Target, an HPr domain-containing protein from Propionispora: MTRRSVEIISKNSLHPRRAAVFARAAGHFKCEIAVINGDYRVDGKSILGLISLEPQQGARIIIETDGEDEVRAVETLAKILEGQQI

Starting nanobody (VHH), numbered sequentially along the chain: QVQLQESGGGLVQAGGSLRVSCAASGRTSGIRVVAWFRQAPGKEREFLAAMILEGFTNYGDSVRGRFTISRDYAKNSVDLQLDGLRPEDTAVYYCAAGERFRVSSRPSTYEYWGQGTQVTVSS

This is the structural model for those sequences.
């Protein structure tokens, strides 16, 4: 299991279009993927899950991956989330 | 409105197993997640497990590997299989449900609650 923390500058980082990009990329990996905002945990492969996180500005989102491709997955997904900053 | 009903509680000897079930009735089309909690006398409610109804699951640390959450499509219920029971597992077991595609260990996350089912584990 691998974890990576990403600071959210804009609460638009997981609006529907950006959530879809993240979920599609996550779906290419075999590992289990969770995205965590404080006490809330969602399926990182689910657009509707990601939208439900509603991160505030300055929140630290944790990407948690568990499986054979977990390291590549966490690195790829962290870069996607970092690139979705405004 | 949504109503949750737990069943399957009872008395069991240490090392035994029970299966508790949660059935929802009423306006259930908006339910996205079901969770199980428990509360022993004098303690706060403890998160056990949750399931987003497409199969994504999460477990509390104290019960990981012993308890299994699953959906039973024949009974249209969300079940918690309790294996390797110990006297300290004695508690009222609660079903909770929420309308968002997210899980949490906080009881305040969930809009609907059942009345609970007693599980008693004798030594």
């Amino acid at each position: 299991m691998t974890r990576r923390s990403v600071e959210i500058i804009s609460k638009n980082s997981l609006h529907p279009r950006r959530a879809a990009v993240f979920a599609r990329a996550a779906g290419h990996f075999k590992c289990e993927i969770a995205v965590i905002n404080g006490d809330y945990r969602v399926d990182g492969k689910s657009i509707l899950g990601l939208i439900s996180l509603e991160p505030q500005q300055g929140a630290r989102i944790i990407i948690e991956t568990d499986g054979e491709d977990e390291v590549r997955a966490v690195e790829t997904l962290a870069k996607i989330l970092e690139g979705q900053q405004i | 409105q949504v109503q949750l009903q737990e069943s399957g509680g009872g008395l069991v000897q240490a090392g035994g197993s029970l299966r508790v079930s949660c059935a929802a009735s009423g306006r259930t089309s908006g339910i996205r997640v079901v969770a199980w909690f428990r509360q022993a006398p004098g303690k706060e409610r403890e998160f056990l497990a949750a399931m987003i109804l497409e199969g994504f699951t999460n477990y509390g640390d104290s019960v990981r590997g012993r308890f299994t959450i699953s959906r039973d499509y024949a009974k249209n219920s969300v079940d918690l299989q309790l294996d390797g029971l110990r006297p300290e597992d004695t508690a009222v077991y609660y079903c909770a449900a929420g309308e968002r595609f997210r899980v949490s260990s906080r009881p305040s996350t969930y809009e609907y609650w059942g009345q609970g089912t007693q599980v008693t584990v004798s030594s």

The site ran from the target's loop residue D39 through the strand residues Y40 to D43, and took in A34, L48, S52 and E54. The nanobody's CDR3 made most of the contacts, while F56 and N58 in CDR2 lay against the strands. All structures and binding outcomes here came from computational prediction, not measurement. Each candidate was built on and compared with the best design so far, called the reference.

## Candidate 1: R102H

R102, in CDR3, lay against the target's Y40 and hydrogen-bonded to the backbone of S52. Predicted affinity was lower with histidine, and no reliable pose emerged. The shorter side chain probably could not span both partners.

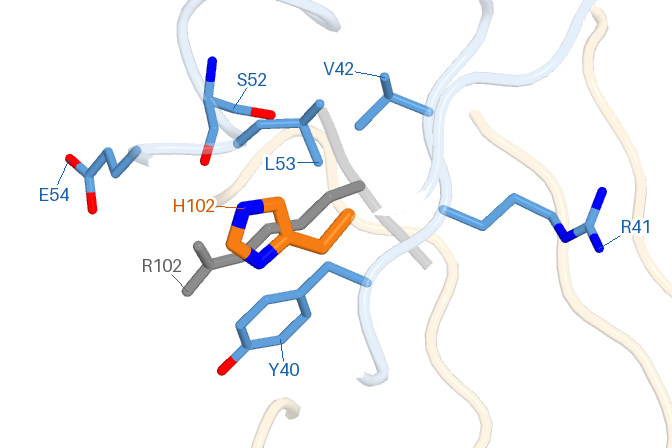
R102H overlaid on the reference pose near Y40 and S52, with the old side chain gray, the new one orange and target residues blue. Throughout, dashed lines are the polar contacts of just the one model drawn; the text counts only contacts that most of the models share.

## Candidate 2: R106Y

R106, also in CDR3, rested on the target's D39 and formed a salt bridge with it. Tyrosine weakened the modelled interaction and left the binding pose uncertain. A bulky, neutral ring may be a poor partner for this carboxylate.

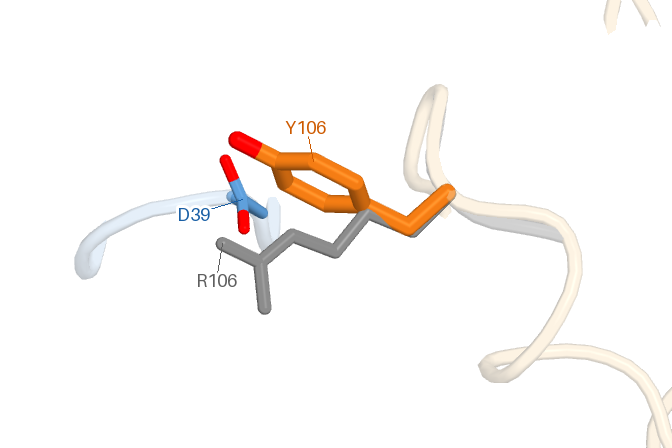
R106Y overlaid on the reference pose beside the target's D39.

## Candidate 3: T109K

T109, late in CDR3, touched the target's Y40. Lysine raised predicted affinity, and this became the reference. K109 reached both Y40 and D39, plausibly helped by its length and positive charge. Elsewhere, the binder's R102 gained a hydrogen bond to Y40, while F56 lost its packing on A34 and V103 its packing on R41.

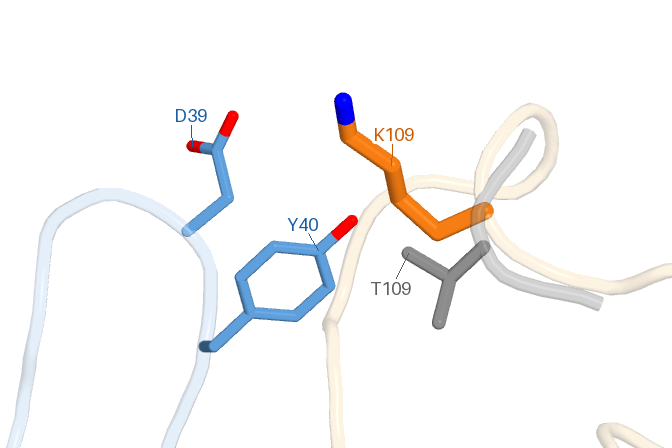
T109K with the target's D39 and Y40.

## Candidate 4: V103I

V103 paired with the target's R41 through a hydrogen bond between their backbones. The modelled interaction got stronger, so isoleucine was carried forward. The bond persisted, and the binder's F56 regained A34. Both residues are beta-branched and suit strand-like pairing, but no new contact at 103 explained the gain.

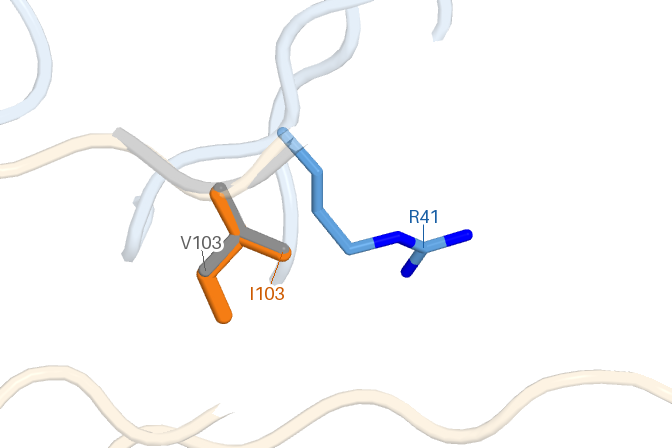
V103I next to the target's R41.

## Candidate 5: S105T

S105 in CDR3 only grazed the target's D39. Predicted affinity was essentially unchanged, and serine stayed. Threonine made the same marginal contact, so its extra methyl group apparently had little to do.

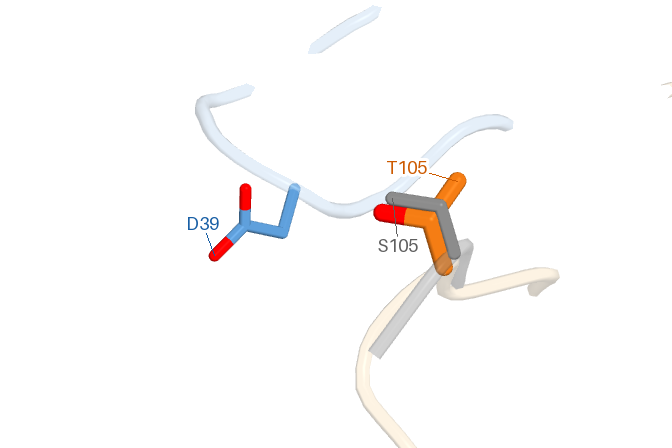
S105T near the target's D39.

## Candidate 6: R106H

This mutation replaced the arginine salt-bridged to the target's D39. The modelled interaction held about level, and the reference was kept. H106 lay against D39 and hydrogen-bonded to it, while the binder's R100 picked up a hydrogen bond to the S52 backbone. A compact polar donor could seemingly stand in for the salt bridge.

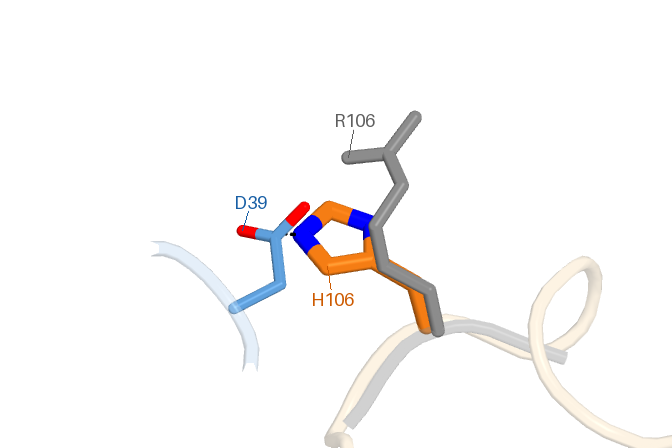
R106H beside the target's D39.

## Candidate 7: N58D, F101P, R106K

N58 touched and hydrogen-bonded to the target's R41, F101 leaned on the helix residue L48, and R106 paired with D39. Together the mutations gave higher predicted affinity and a new reference.

D58 formed a salt bridge with R41, P101 still touched L48, and K106 kept the bridge to D39. The binder's K109 now bridged to D39 too, although F56 lost R41. Better charge pairing may have helped, but no single mutation could be credited.

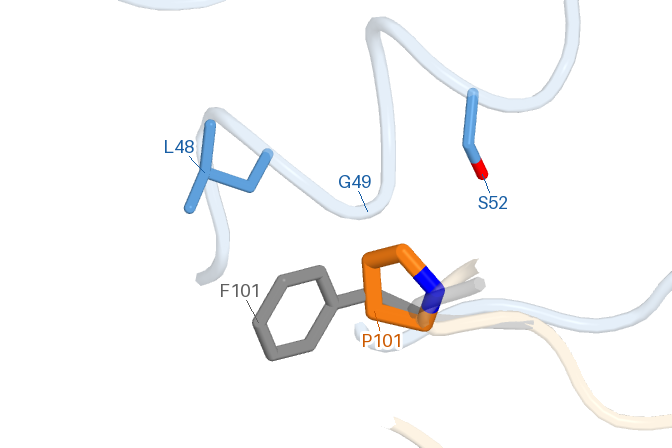
F101P with the target's L48, G49 and S52.

## Candidate 8: D58G

D58 both packed against the target's R41 and paired with its charge. With glycine, the modelled interaction got weaker, so aspartate remained. G58 had no lasting target contact, and a new hydrogen bond from the binder's R100 to the S52 backbone did not compensate. Leaving R41 without a side chain to meet here was the likely cost.

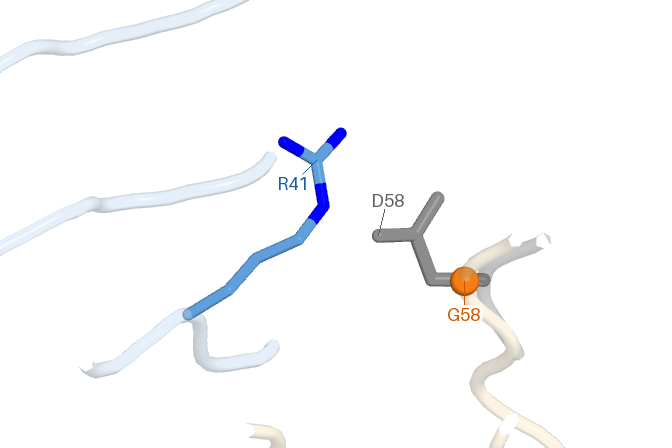
D58G near the target's R41.

## Candidate 9: S108E

S108 in CDR3 had no consistent contact with the target. Glutamate made no real difference to predicted affinity and was not kept. It also stayed clear of the target, which probably explains the indifference, although the binder's F56 touched R41 again.

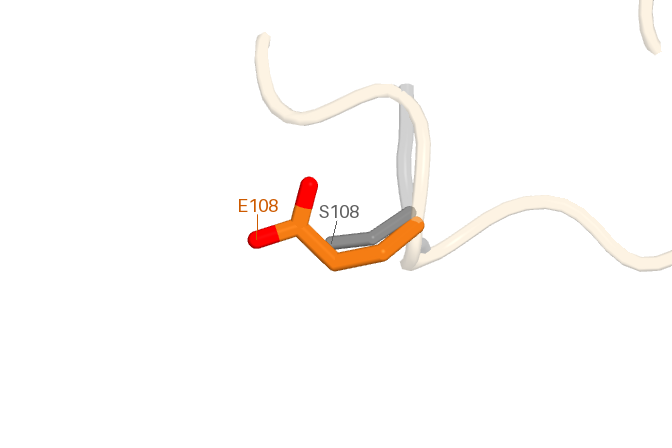
S108E, with no target residue close enough to draw.

## Candidate 10: R102K, I103T, S104P

These residues ran along the target's strand. R102 hydrogen-bonded to Y40 and the S52 backbone, I103 paired with the R41 backbone, and S104 touched Y40 and bonded to the D39 backbone.

Predicted affinity fell sharply, with no dependable pose, and the reference stood. Lysine offers fewer hydrogen-bonding options than arginine, threonine is less hydrophobic than isoleucine, and proline lacks both a hydroxyl and a backbone NH. Any of these could have contributed.

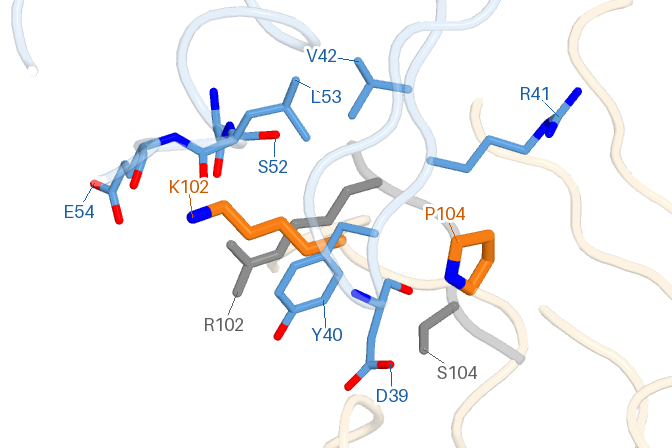
R102K and S104P overlaid on the reference pose near the target's D39, Y40, R41 and S52.

## Candidate 11: F56H, P101I, R102M

F56 covered the target's A34, V42 and D43, P101 touched L48, and R102 linked Y40 with S52. The modelled interaction was far weaker, and the candidate was dropped. It could not be placed on the target with confidence. Methionine cannot supply arginine's side-chain hydrogen bonds, and histidine may suit the partly hydrophobic patch less well, but the effects were not separated.

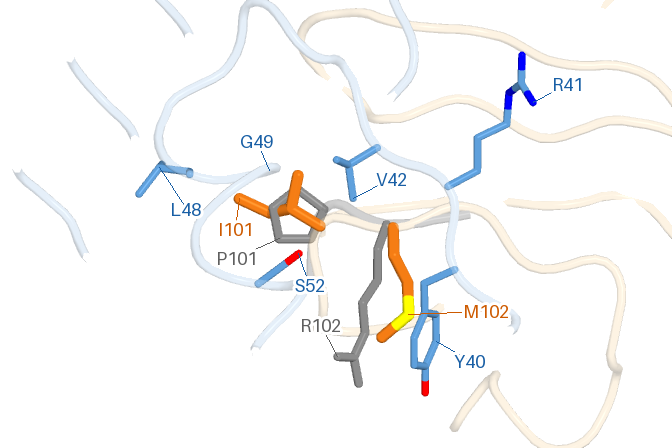
R102M and P101I overlaid on the reference pose near the target's Y40, L48 and S52.

## Candidate 12: R100S, P101F, R102W

R100 formed a salt bridge with the target's E54, next to P101 on L48 and R102 between Y40 and S52. This combination had much lower predicted affinity and was set aside.

S100 lost steady contact, F101 touched L48, and W102 lay against Y40 and S52 without arginine's hydrogen bonds. The binder's K109 traded its D39 contacts for a hydrogen bond to Y40, S104 lost Y40, and F56 regained R41. Tryptophan may have disturbed the polar network, though it was not tested alone.

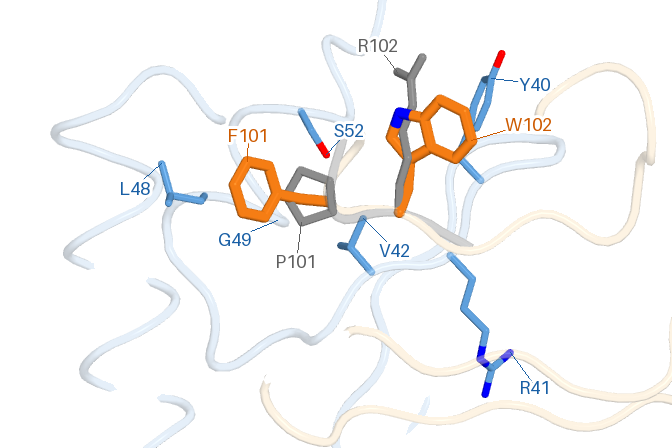
R102W and P101F with the target's Y40, L48 and S52.

## Candidate 13: D58Y, R100I, P101R

D58 and R100 held salt bridges to the target's R41 and E54, respectively, and P101 touched L48. The modelled interaction strengthened, and all three mutations entered the reference.

Both bridges were gone. Y58 lay against R41, as did the binder's F56, while I100 only brushed S52 and R101 packed on L48. Aromatic rings can sit well against arginine, and arginine's own aliphatic stem can cover a leucine, so packing may have outweighed the lost charge pairs.

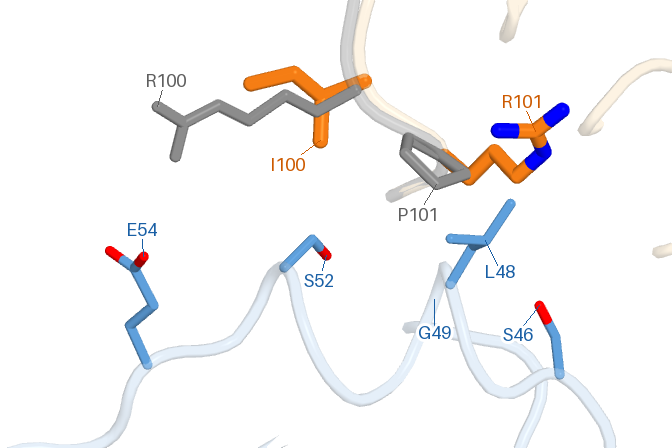
P101R and R100I with the target's L48, S52 and E54.

## Candidate 14: I100R

I100 had only a glancing contact with the target's S52. Restoring arginine left predicted affinity about where it was, so isoleucine stayed. R100 recovered the E54 salt bridge, touched S52 and hydrogen-bonded to its backbone. These contacts apparently added little, perhaps because they barely repaid the cost of displacing water.

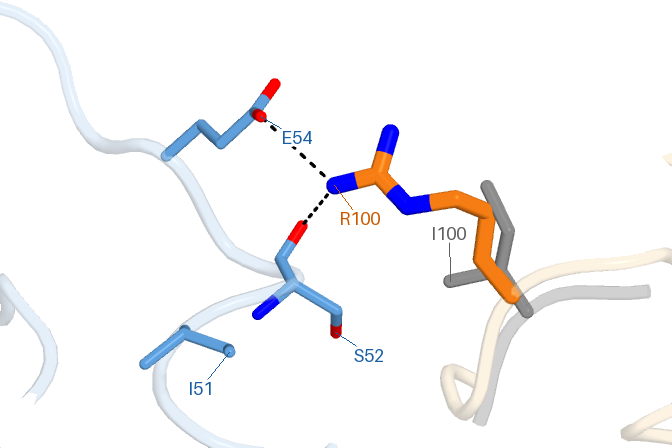
I100R with the target's S52 and E54.

## Candidate 15: Y58D

Y58 rested against the target's R41. Going back to aspartate made the modelled interaction much weaker, and tyrosine was retained. D58 still touched R41 and restored the salt bridge. This isolated position 58, suggesting that in this background a broad aromatic face served R41 better than an opposite charge.

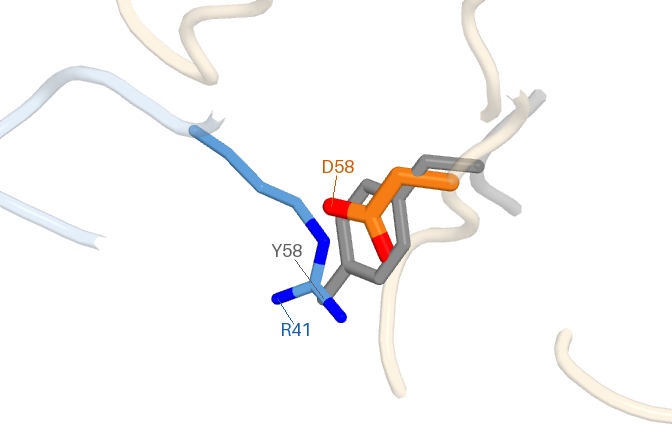
Y58D beside the target's R41.

## Candidate 16: E111D

E111, near the end of CDR3, made no steady target contact. Predicted affinity hardly moved, and the reference was unchanged. Aspartate kept the charge and likewise stayed off the target, so little effect was to be expected.

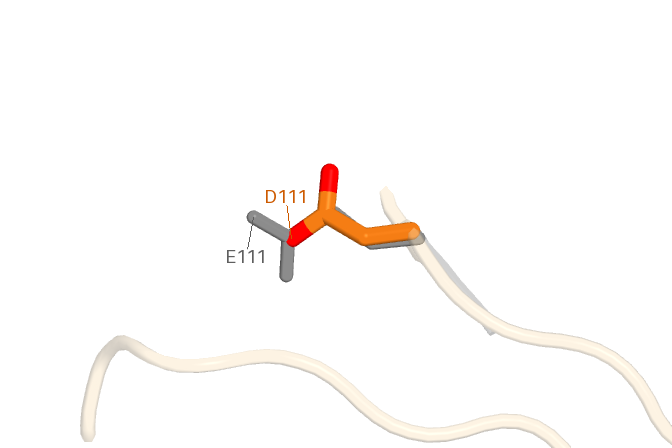
E111D, with no target residue near enough to show.

## Candidate 17: I100R, S105T, K106R

I100 brushed the target's S52, S105 grazed D39, and K106 formed a salt bridge with D39. The modelled interaction was comparable, and the mutations were not adopted. R100 bonded to E54 and the S52 backbone, T105 remained marginal, and R106 kept the D39 bridge. Arginine and lysine appeared interchangeable at 106.

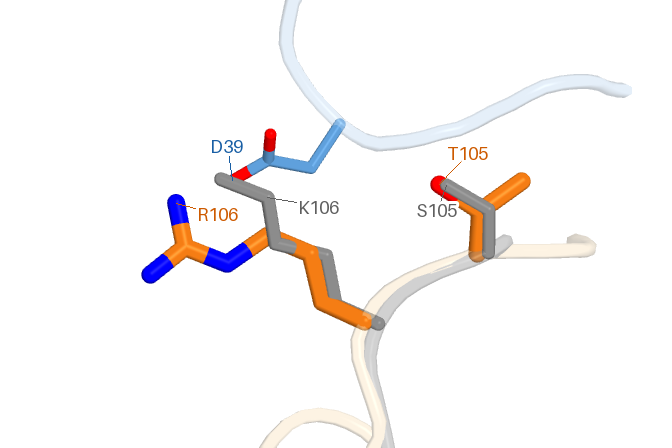
K106R and S105T beside the target's D39.

## The overall best design

Candidate 13 was the best, carrying N58Y, R100I, F101R, V103I, R106K and T109K relative to the start. Its predicted affinity was far higher than the starting nanobody's, and its interface was modelled with confidence.

Final sequence: QVQLQESGGGLVQAGGSLRVSCAASGRTSGIRVVAWFRQAPGKEREFLAAMILEGFTYYGDSVRGRFTISRDYAKNSVDLQLDGLRPEDTAVYYCAAGEIRRISSKPSKYEYWGQGTQVTVSS

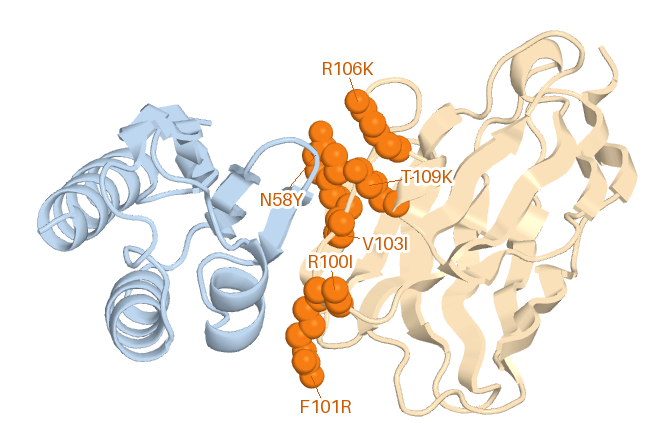
The final complex, with the target pale blue, the binder pale orange and side chains that differ from the start as orange spheres.

## What the predictions favor

The predictions favor a CDR3 that follows the target's D39 to R41 stretch, with I103 pairing to the R41 backbone and S104 bonding to the D39 backbone. Arginine at binder position 102 links Y40 to S52. Every candidate replacing it had lower predicted affinity, though only histidine was tested alone.

Around the target's D39, they favor lysine at binder position 109 and lysine or arginine at 106, where histidine is also tolerated. In CDR2, they favor tyrosine at 58 against R41, alongside F56 covering A34 and R41 to D43. Binder position 101 can meet L48 with quite different side chains, while 100, 105, 108 and 111 were indifferent to the single mutations tried.

The changes to avoid are replacing R102, putting tyrosine at 106, shrinking 58 to glycine or aspartate and, less certainly, altering F56 or putting proline at 104. An added salt bridge is not enough to justify a mutation: the one to E54 brought no predicted gain, and the one to R41 did far worse than aromatic packing.